# Shaping a minibinder for a very-short-patch-repair endonuclease

The target is a very-short-patch-repair endonuclease from Flavobacteriaceae, or possibly one domain of it.

Target sequence: MHGEAKSDKFAFAEYLRKNATPEETKLWEYLKQRPKGYKFRRQHPFNDYILDFYCHRAKLSIEIDGPIHSTQKQYDKDRTSVINEYGISEIRFSNEEIRTNFRKVKETIIATITSITKNHSL

The site spans the target's N-terminal helix, a nearby strand, and a further loop and helix, mixing hydrophobic side chains with charged and polar ones. The binder has 80 residues in four helices and faces the site mainly with helices 1 and 2.

Starting design: NREEVARRRLRVLAVLESMDPDDGKYLFQPYMRSLRTGQPEIVLSAVQRQLRERRLSARQRRRFEELYEALRLYFAALAQ

All structures and outcomes here are computed predictions, and none has been checked by experiment. Each step alters the working design, meaning the best so far, and is compared with it. Substitutions always refer to the binder.

## Step 1

Q: In helix 2, P21 rests on target N19, while D22 grazes the target's G66–I68 loop. What follows from P21->K and D22->R?

A: The pair ranks far better and enters the working design. K21 lies against target L16, hydrogen-bonds to the backbone of target N19 and forms a salt bridge with target E24. R22 sits near the like charge of target R92, so the lysine seems the likelier contributor, although the two are not separated here.

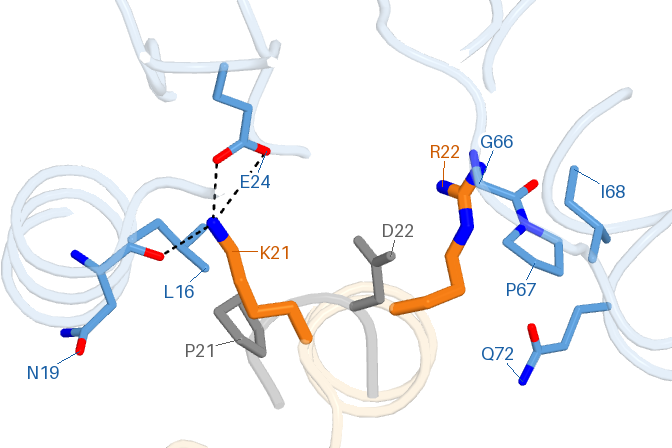
P21->K and D22->R, with old side chains gray, new ones orange, and target residues including L16, N19, E24 and P67 blue. Each close-up shows one of several predicted models, with close polar atoms joined by dashes; a bond that most other predictions lack is treated as absent in the text.

## Step 2

Q: V5 in helix 1 brushes target E4, and L78 in helix 4 leans on target M1. How do V5->M and L78->H fare?

A: The calculation strongly disfavors them, and they are dropped. No reliable binding arrangement emerges. Histidine may suit the methionine less well than leucine does, but such peripheral contacts hardly explain so large a loss.

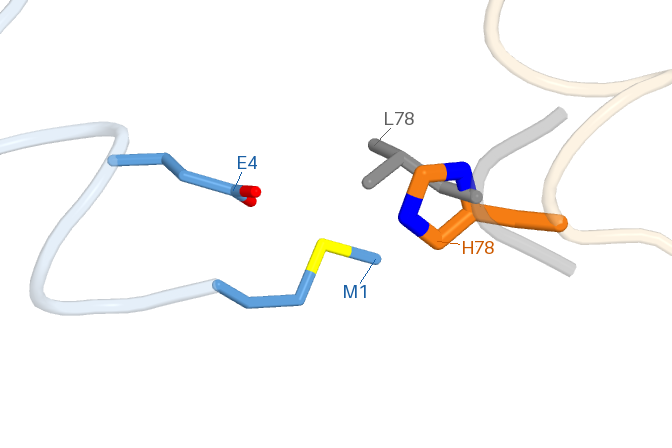
L78->H laid onto the earlier pose, beside target M1 and E4.

## Step 3

Q: K21 engages target L16, N19 and E24, while R33, further along helix 2, just reaches target D48. What do K21->F and R33->K do?

A: Predicted affinity falls sharply, so neither is kept. K33 remains marginal. F21 lies against target Y15, L16 and N19 but offers neither the salt bridge nor the hydrogen bond, suggesting that hydrophobic contact cannot replace them.

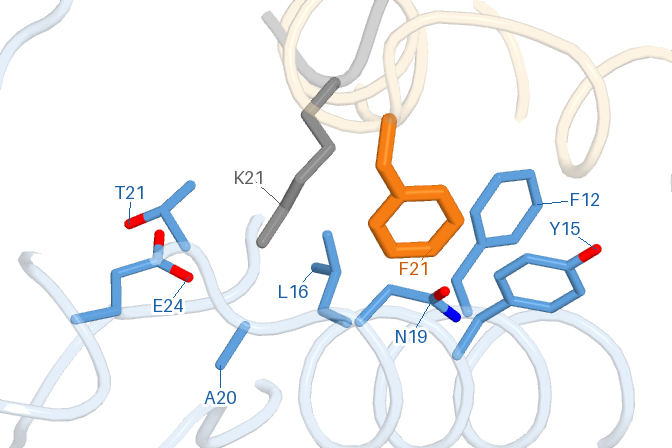
K21->F among target Y15, L16, N19 and E24.

## Step 4

Q: L13 in helix 1 and Y31 in helix 2 both touch target D8, and Y31 also hydrogen-bonds to it. What happens with L13->I and Y31->E?

A: The variant ranks far worse and is discarded. Its placement is too uncertain to read contacts from. Glutamate beside the target's aspartate would plausibly be repelled, though the isoleucine may share the blame.

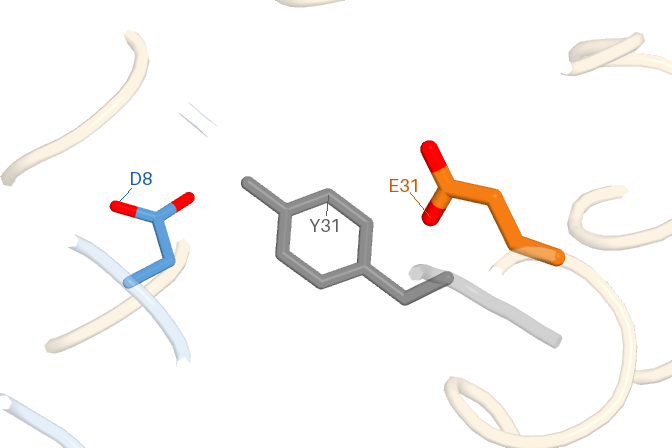
Y31->E superimposed on the earlier pose, with target D8.

## Step 5

Q: A6 in helix 1 has no lasting contact, while Q50 in helix 3 hydrogen-bonds to target T71 and Q72. Where do A6->E and Q50->D lead?

A: The calculation favors them, and both join the working design. D50 keeps only the bond to target T71, E6 finds no steady partner, and binder R9 loses its hydrogen bond to target S7. These contacts do not explain the gain.

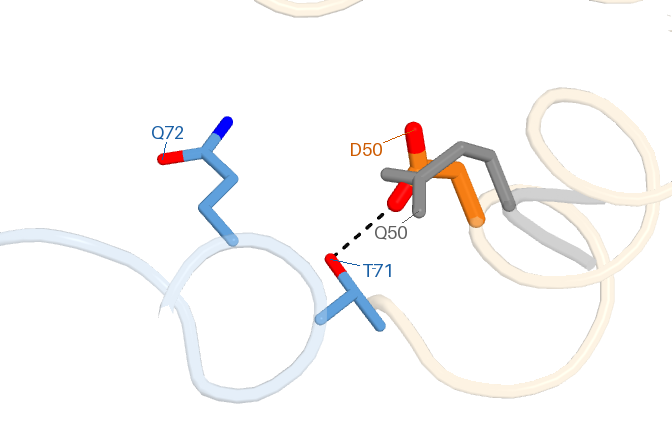
Q50->D beside target T71 and Q72.

## Step 6

Q: P30 sits within helix 2 without consistently touching the target. What does P30->Q change?

A: Predicted affinity rises, and Q30 is carried forward. It settles against target Y75, while binder Q29 exchanges packing on target D48 and Y75 for hydrogen bonds to Y75 and the I50 backbone. Binder R33 now rests on target D48. Removing proline may also make the helix more regular.

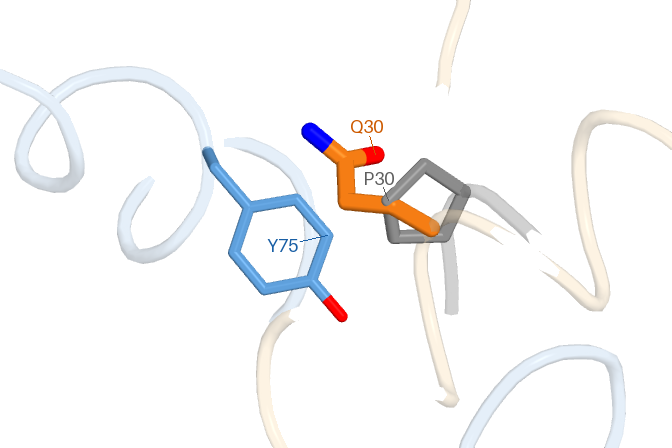
P30->Q next to target Y75.

## Step 7

Q: The binder's L16, in helix 1, lies against target F12. What comes of L16->W?

A: It ranks much worse, so leucine stays. The binder adopts a different pose, with W16 against target Y15 and L16. The bulky indole probably does not fit the original arrangement.

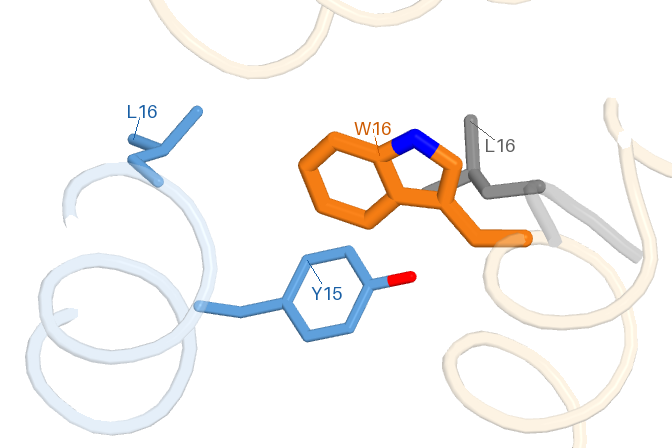
L16->W with target Y15 and L16, the old binder laid onto the new pose.

## Step 8

Q: In helix 2, F28 nestles among target D8, K9, F12 and I50, and M32 touches target A5, K9 and D48. What about F28->L with M32->R?

A: The pair is disfavored by the calculation and set aside. L28 retains only target F12. R32 gains a salt bridge to target D48 and a hydrogen bond to the A5 backbone, but presses on the target's positive K9. Binder Q29 also loses its hydrogen bonds. Reduced packing, repulsion or both could be responsible.

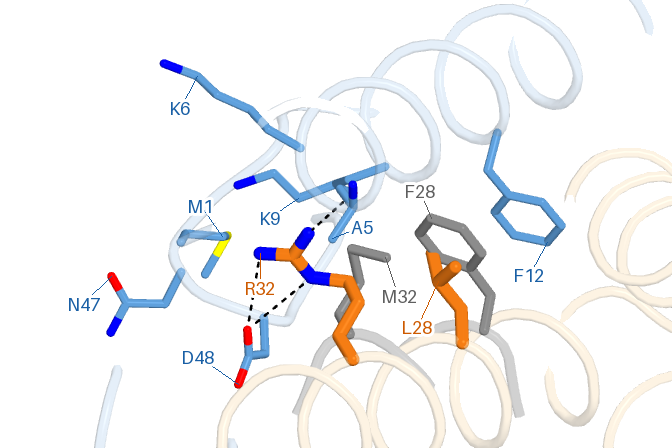
F28->L and M32->R near target A5, K9, F12 and D48.

## Step 9

Q: Y26 in helix 2 contacts target Q72 and Y75, and F28 again starts among target D8, K9, F12 and I50. How does Y26->F with F28->L compare?

A: Predicted affinity falls, and the working design stands. F26 keeps the tyrosine's partners, whereas L28 loses target D8 and K9. Both leucine variants suggest that position 28 benefits from a broad ring, though neither isolates it.

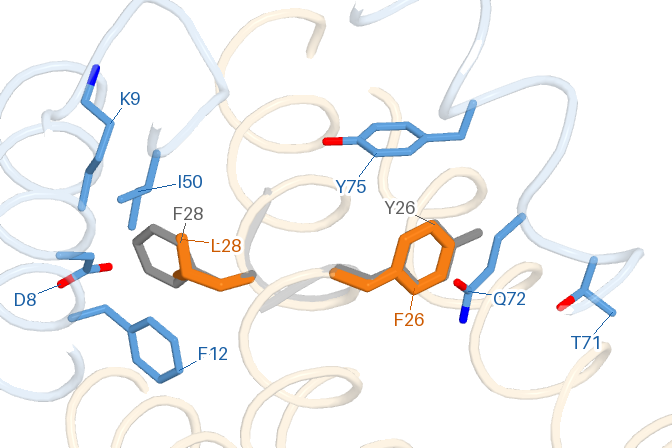
Y26->F and F28->L with target D8, K9, F12, I50, Q72 and Y75.

## Step 10

Q: R59 in helix 4 has no steady partner on the target. What is the effect of the charge reversal R59->E?

A: The ranking is about the same, and arginine stays. E59 finds no partner either, which probably explains the indifference to charge.

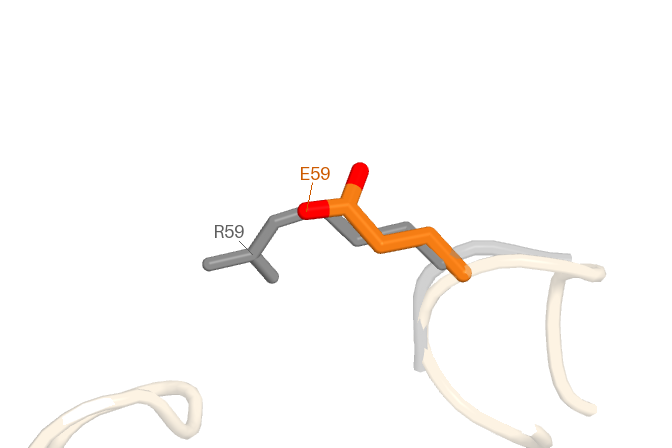
R59->E, with no target residue close enough to draw.

## Step 11

Q: K21 bonds to the backbones of target L16 and N19 and pairs with E24; R54, in a binder loop, touches and hydrogen-bonds to target H69. What results from K21->H and R54->Y?

A: This variant ranks worse and is not adopted. H21 hydrogen-bonds to target N19 and E24 without a salt bridge, as expected of a mostly neutral side chain. Y54 touches target H69 but loses the hydrogen bond. Either loss could matter.

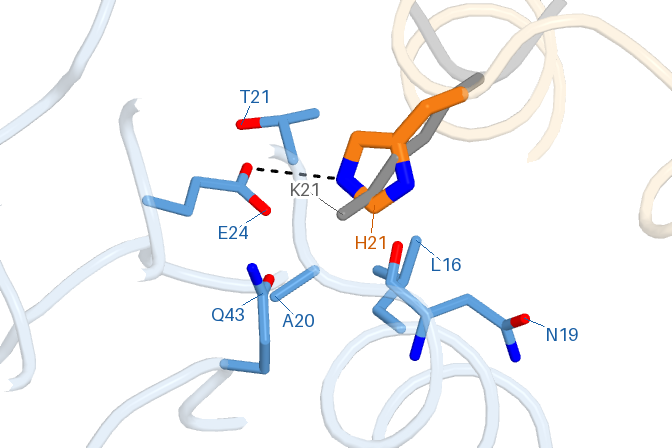
K21->H amid target L16, N19, T21 and E24.

## Step 12

Q: With K21 holding target L16, N19 and E24, and D50 bonded to target T71, what do the reversions K21->P and D50->Q bring?

A: The calculation disfavors them, so K21 and D50 remain. Q50 regains its bond to target Q72, but P21 makes no lasting contact. This fits a useful role for lysine, although position 50 may contribute too.

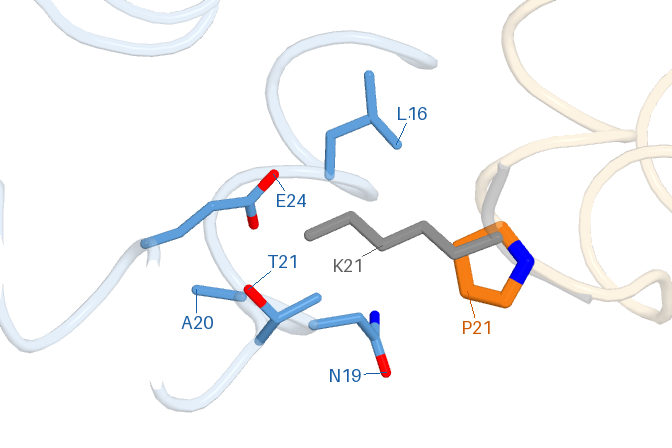
K21->P facing target L16, N19 and E24.

## Step 13

Q: Y31 lies against target D8 and hydrogen-bonds to it. How does Y31->R fare beside that acid?

A: Predicted affinity falls steeply, and tyrosine is retained. The binder cannot be placed with confidence, despite the opposite charges. Since this substitution stands alone, it suggests that the tyrosine's ring, hydroxyl or both supply a fit that charge cannot.

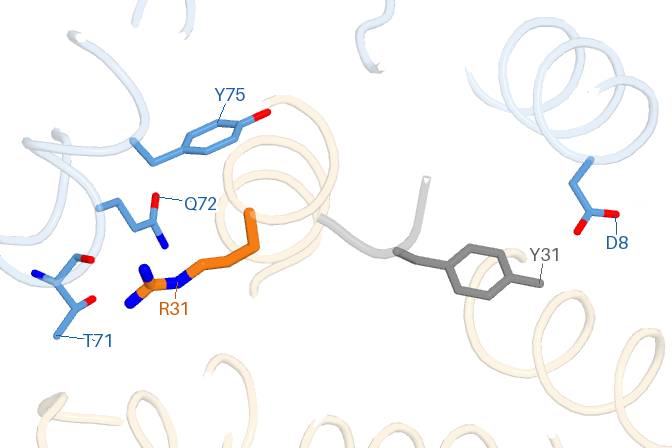
Y31->R overlaid on the earlier pose, with target D8, T71, Q72 and Y75.

## Step 14

Q: R22, near the start of helix 2, now touches target G66 and bonds to the backbone of target P67. What does R22->P do?

A: The calculation shows no clear preference, and R22 stays. P22 gives up those contacts, so they appear dispensable. Proline is also often tolerated in a helix's first turn.

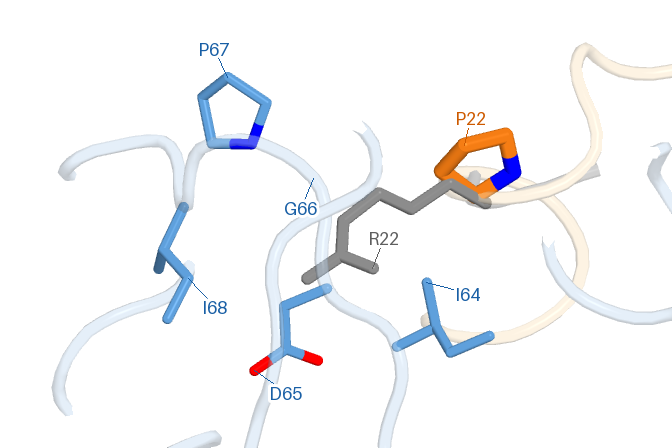
R22->P alongside target residues I64 to I68.

## Step 15

Q: In helix 2, K25 touches target L16, hydrogen-bonds to target Q43 and the I50 backbone, and pairs with target D52. Q29 touches target Y49 and bonds to target I50 and Y75. What follows from K25->N and Q29->T?

A: They rank far worse and are rejected. N25 scarcely reaches the target. T29 keeps target Y49 and Y75 but moves its backbone bond to D48, and binder K21 loses its bonds to the target backbone. The shorter side chains probably cannot sustain this polar network, though their shares are unknown.

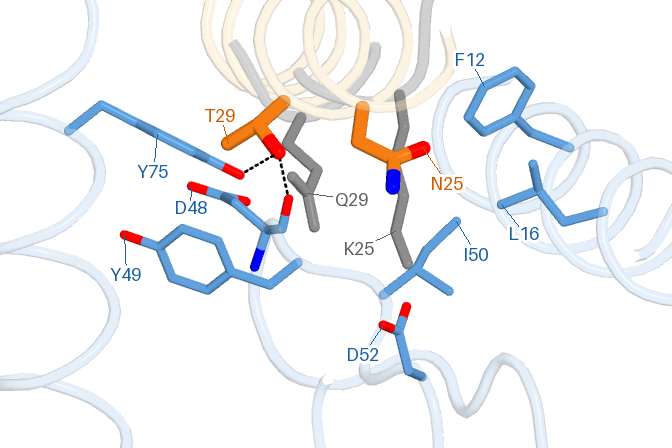
K25->N and Q29->T near target D48, Y49, I50, D52 and Y75.

## Step 16

Q: At opposite ends of helix 2, R22 meets target G66 and P67, and L35 meets target A5. What happens with R22->G and L35->V?

A: Predicted affinity holds about level, and neither is adopted. G22 has no steady contact and V35 only skims target A5, suggesting that neither original contact contributes much.

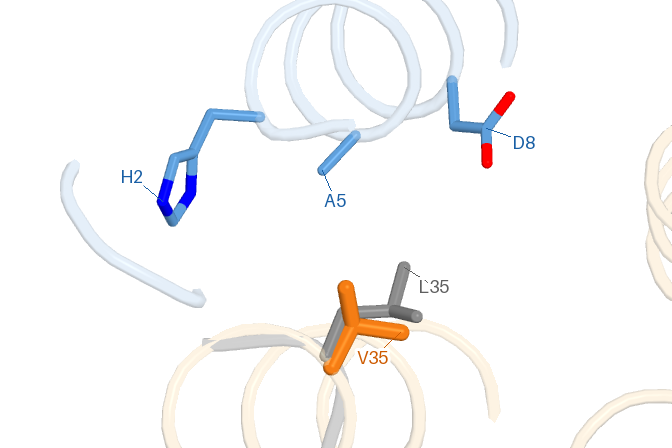
L35->V with target H2, A5 and D8.

## Step 17

Q: What if L35, resting on target A5, takes on a charge through L35->E?

A: The ranking hardly moves, and leucine remains. E35 makes only glancing contact with target A5, consistent with a tolerant position at the rim.

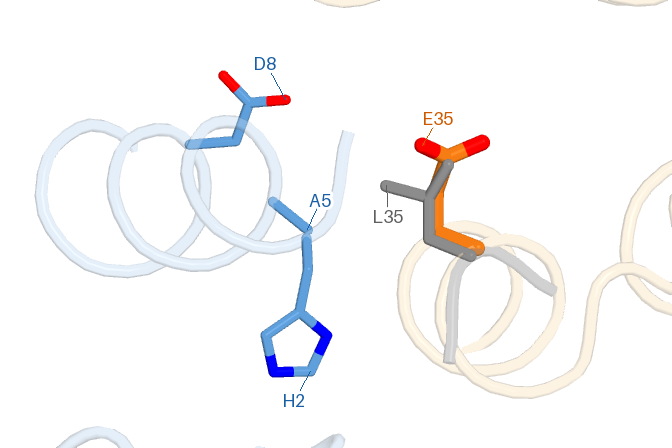
L35->E near target H2, A5 and D8.

## Step 18

Q: Y31 touches and bonds to target D8, while E53 in helix 3 leans on target T71. How do Y31->P and E53->H compare?

A: The pair is heavily disfavored by the calculation and left behind. No dependable pose is found. Proline removes the tyrosine and may distort helix 2, making it the likelier cause, though the histidine is not tested alone.

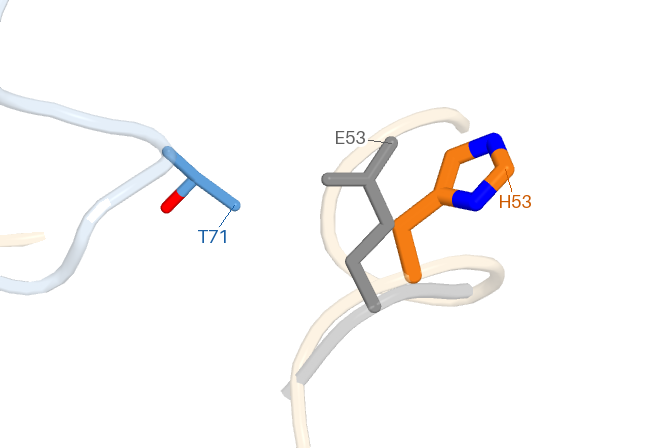
E53->H placed on the earlier pose, beside target T71.

## Step 19

Q: E53 rests against target T71. What comes of E53->N alone?

A: Predicted affinity is essentially unchanged, and E53 stays. N53 only brushes target T71, so neither the glutamate's charge nor its reach seems important.

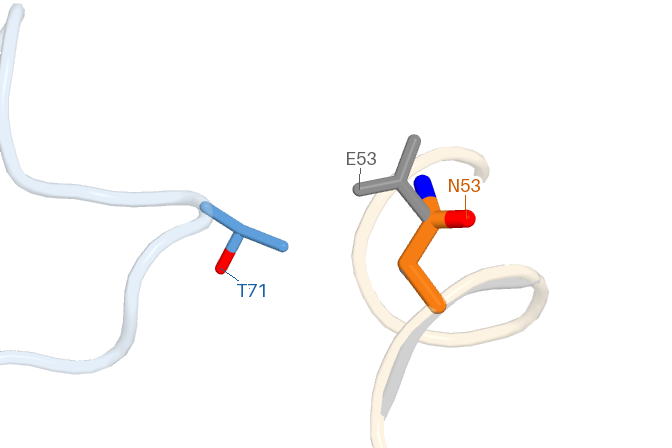
E53->N next to target T71.

## What the predictions favor

The best design is the working design from step 6. It carries A6->E, P21->K, D22->R, P30->Q and Q50->D, and ranks far better than the start.

Final design: NREEVERRRLRVLAVLESMDKRDGKYLFQQYMRSLRTGQPEIVLSAVQRDLRERRLSARQRRRFEELYEALRLYFAALAQ

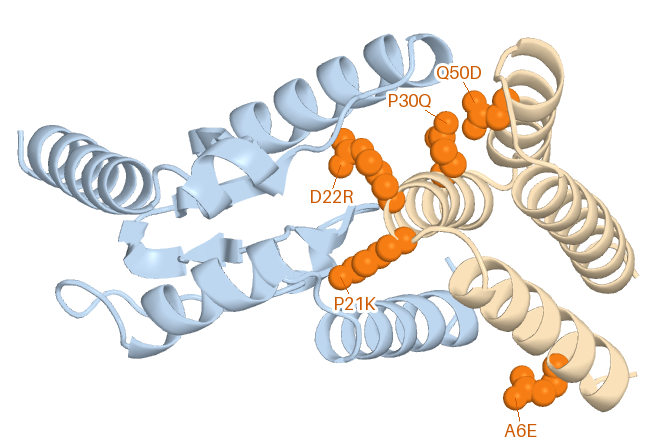
The whole final complex, target pale blue and binder pale orange, with side chains that differ from the start as orange spheres.

The predictions favor an interface carried by helix 2, with long side chains reaching polar partners: K21 to target E24, K25 to target D52, and Q29 to target Y75 and the I50 backbone. They also favor aromatic F28 against target F12 and its neighbors. These preferences are inferred from paired substitutions, and the benefit of E6 with D50 remains unexplained.

Single substitutions give firmer support for tyrosine at 31 against target D8, glutamine over proline at 30 beside target Y75, and leucine over tryptophan at 16 against target F12. Binder positions 22, 35, 53 and 59 each tolerate some change.

The calculations argue against replacing Y31, adding bulk at 16, placing proline in the middle of helix 2, or trading away the reach and charge of K21 and K25. A nearby target acid is not reason enough to introduce arginine, as the predictions appear to reward charge only where the side chain also fits.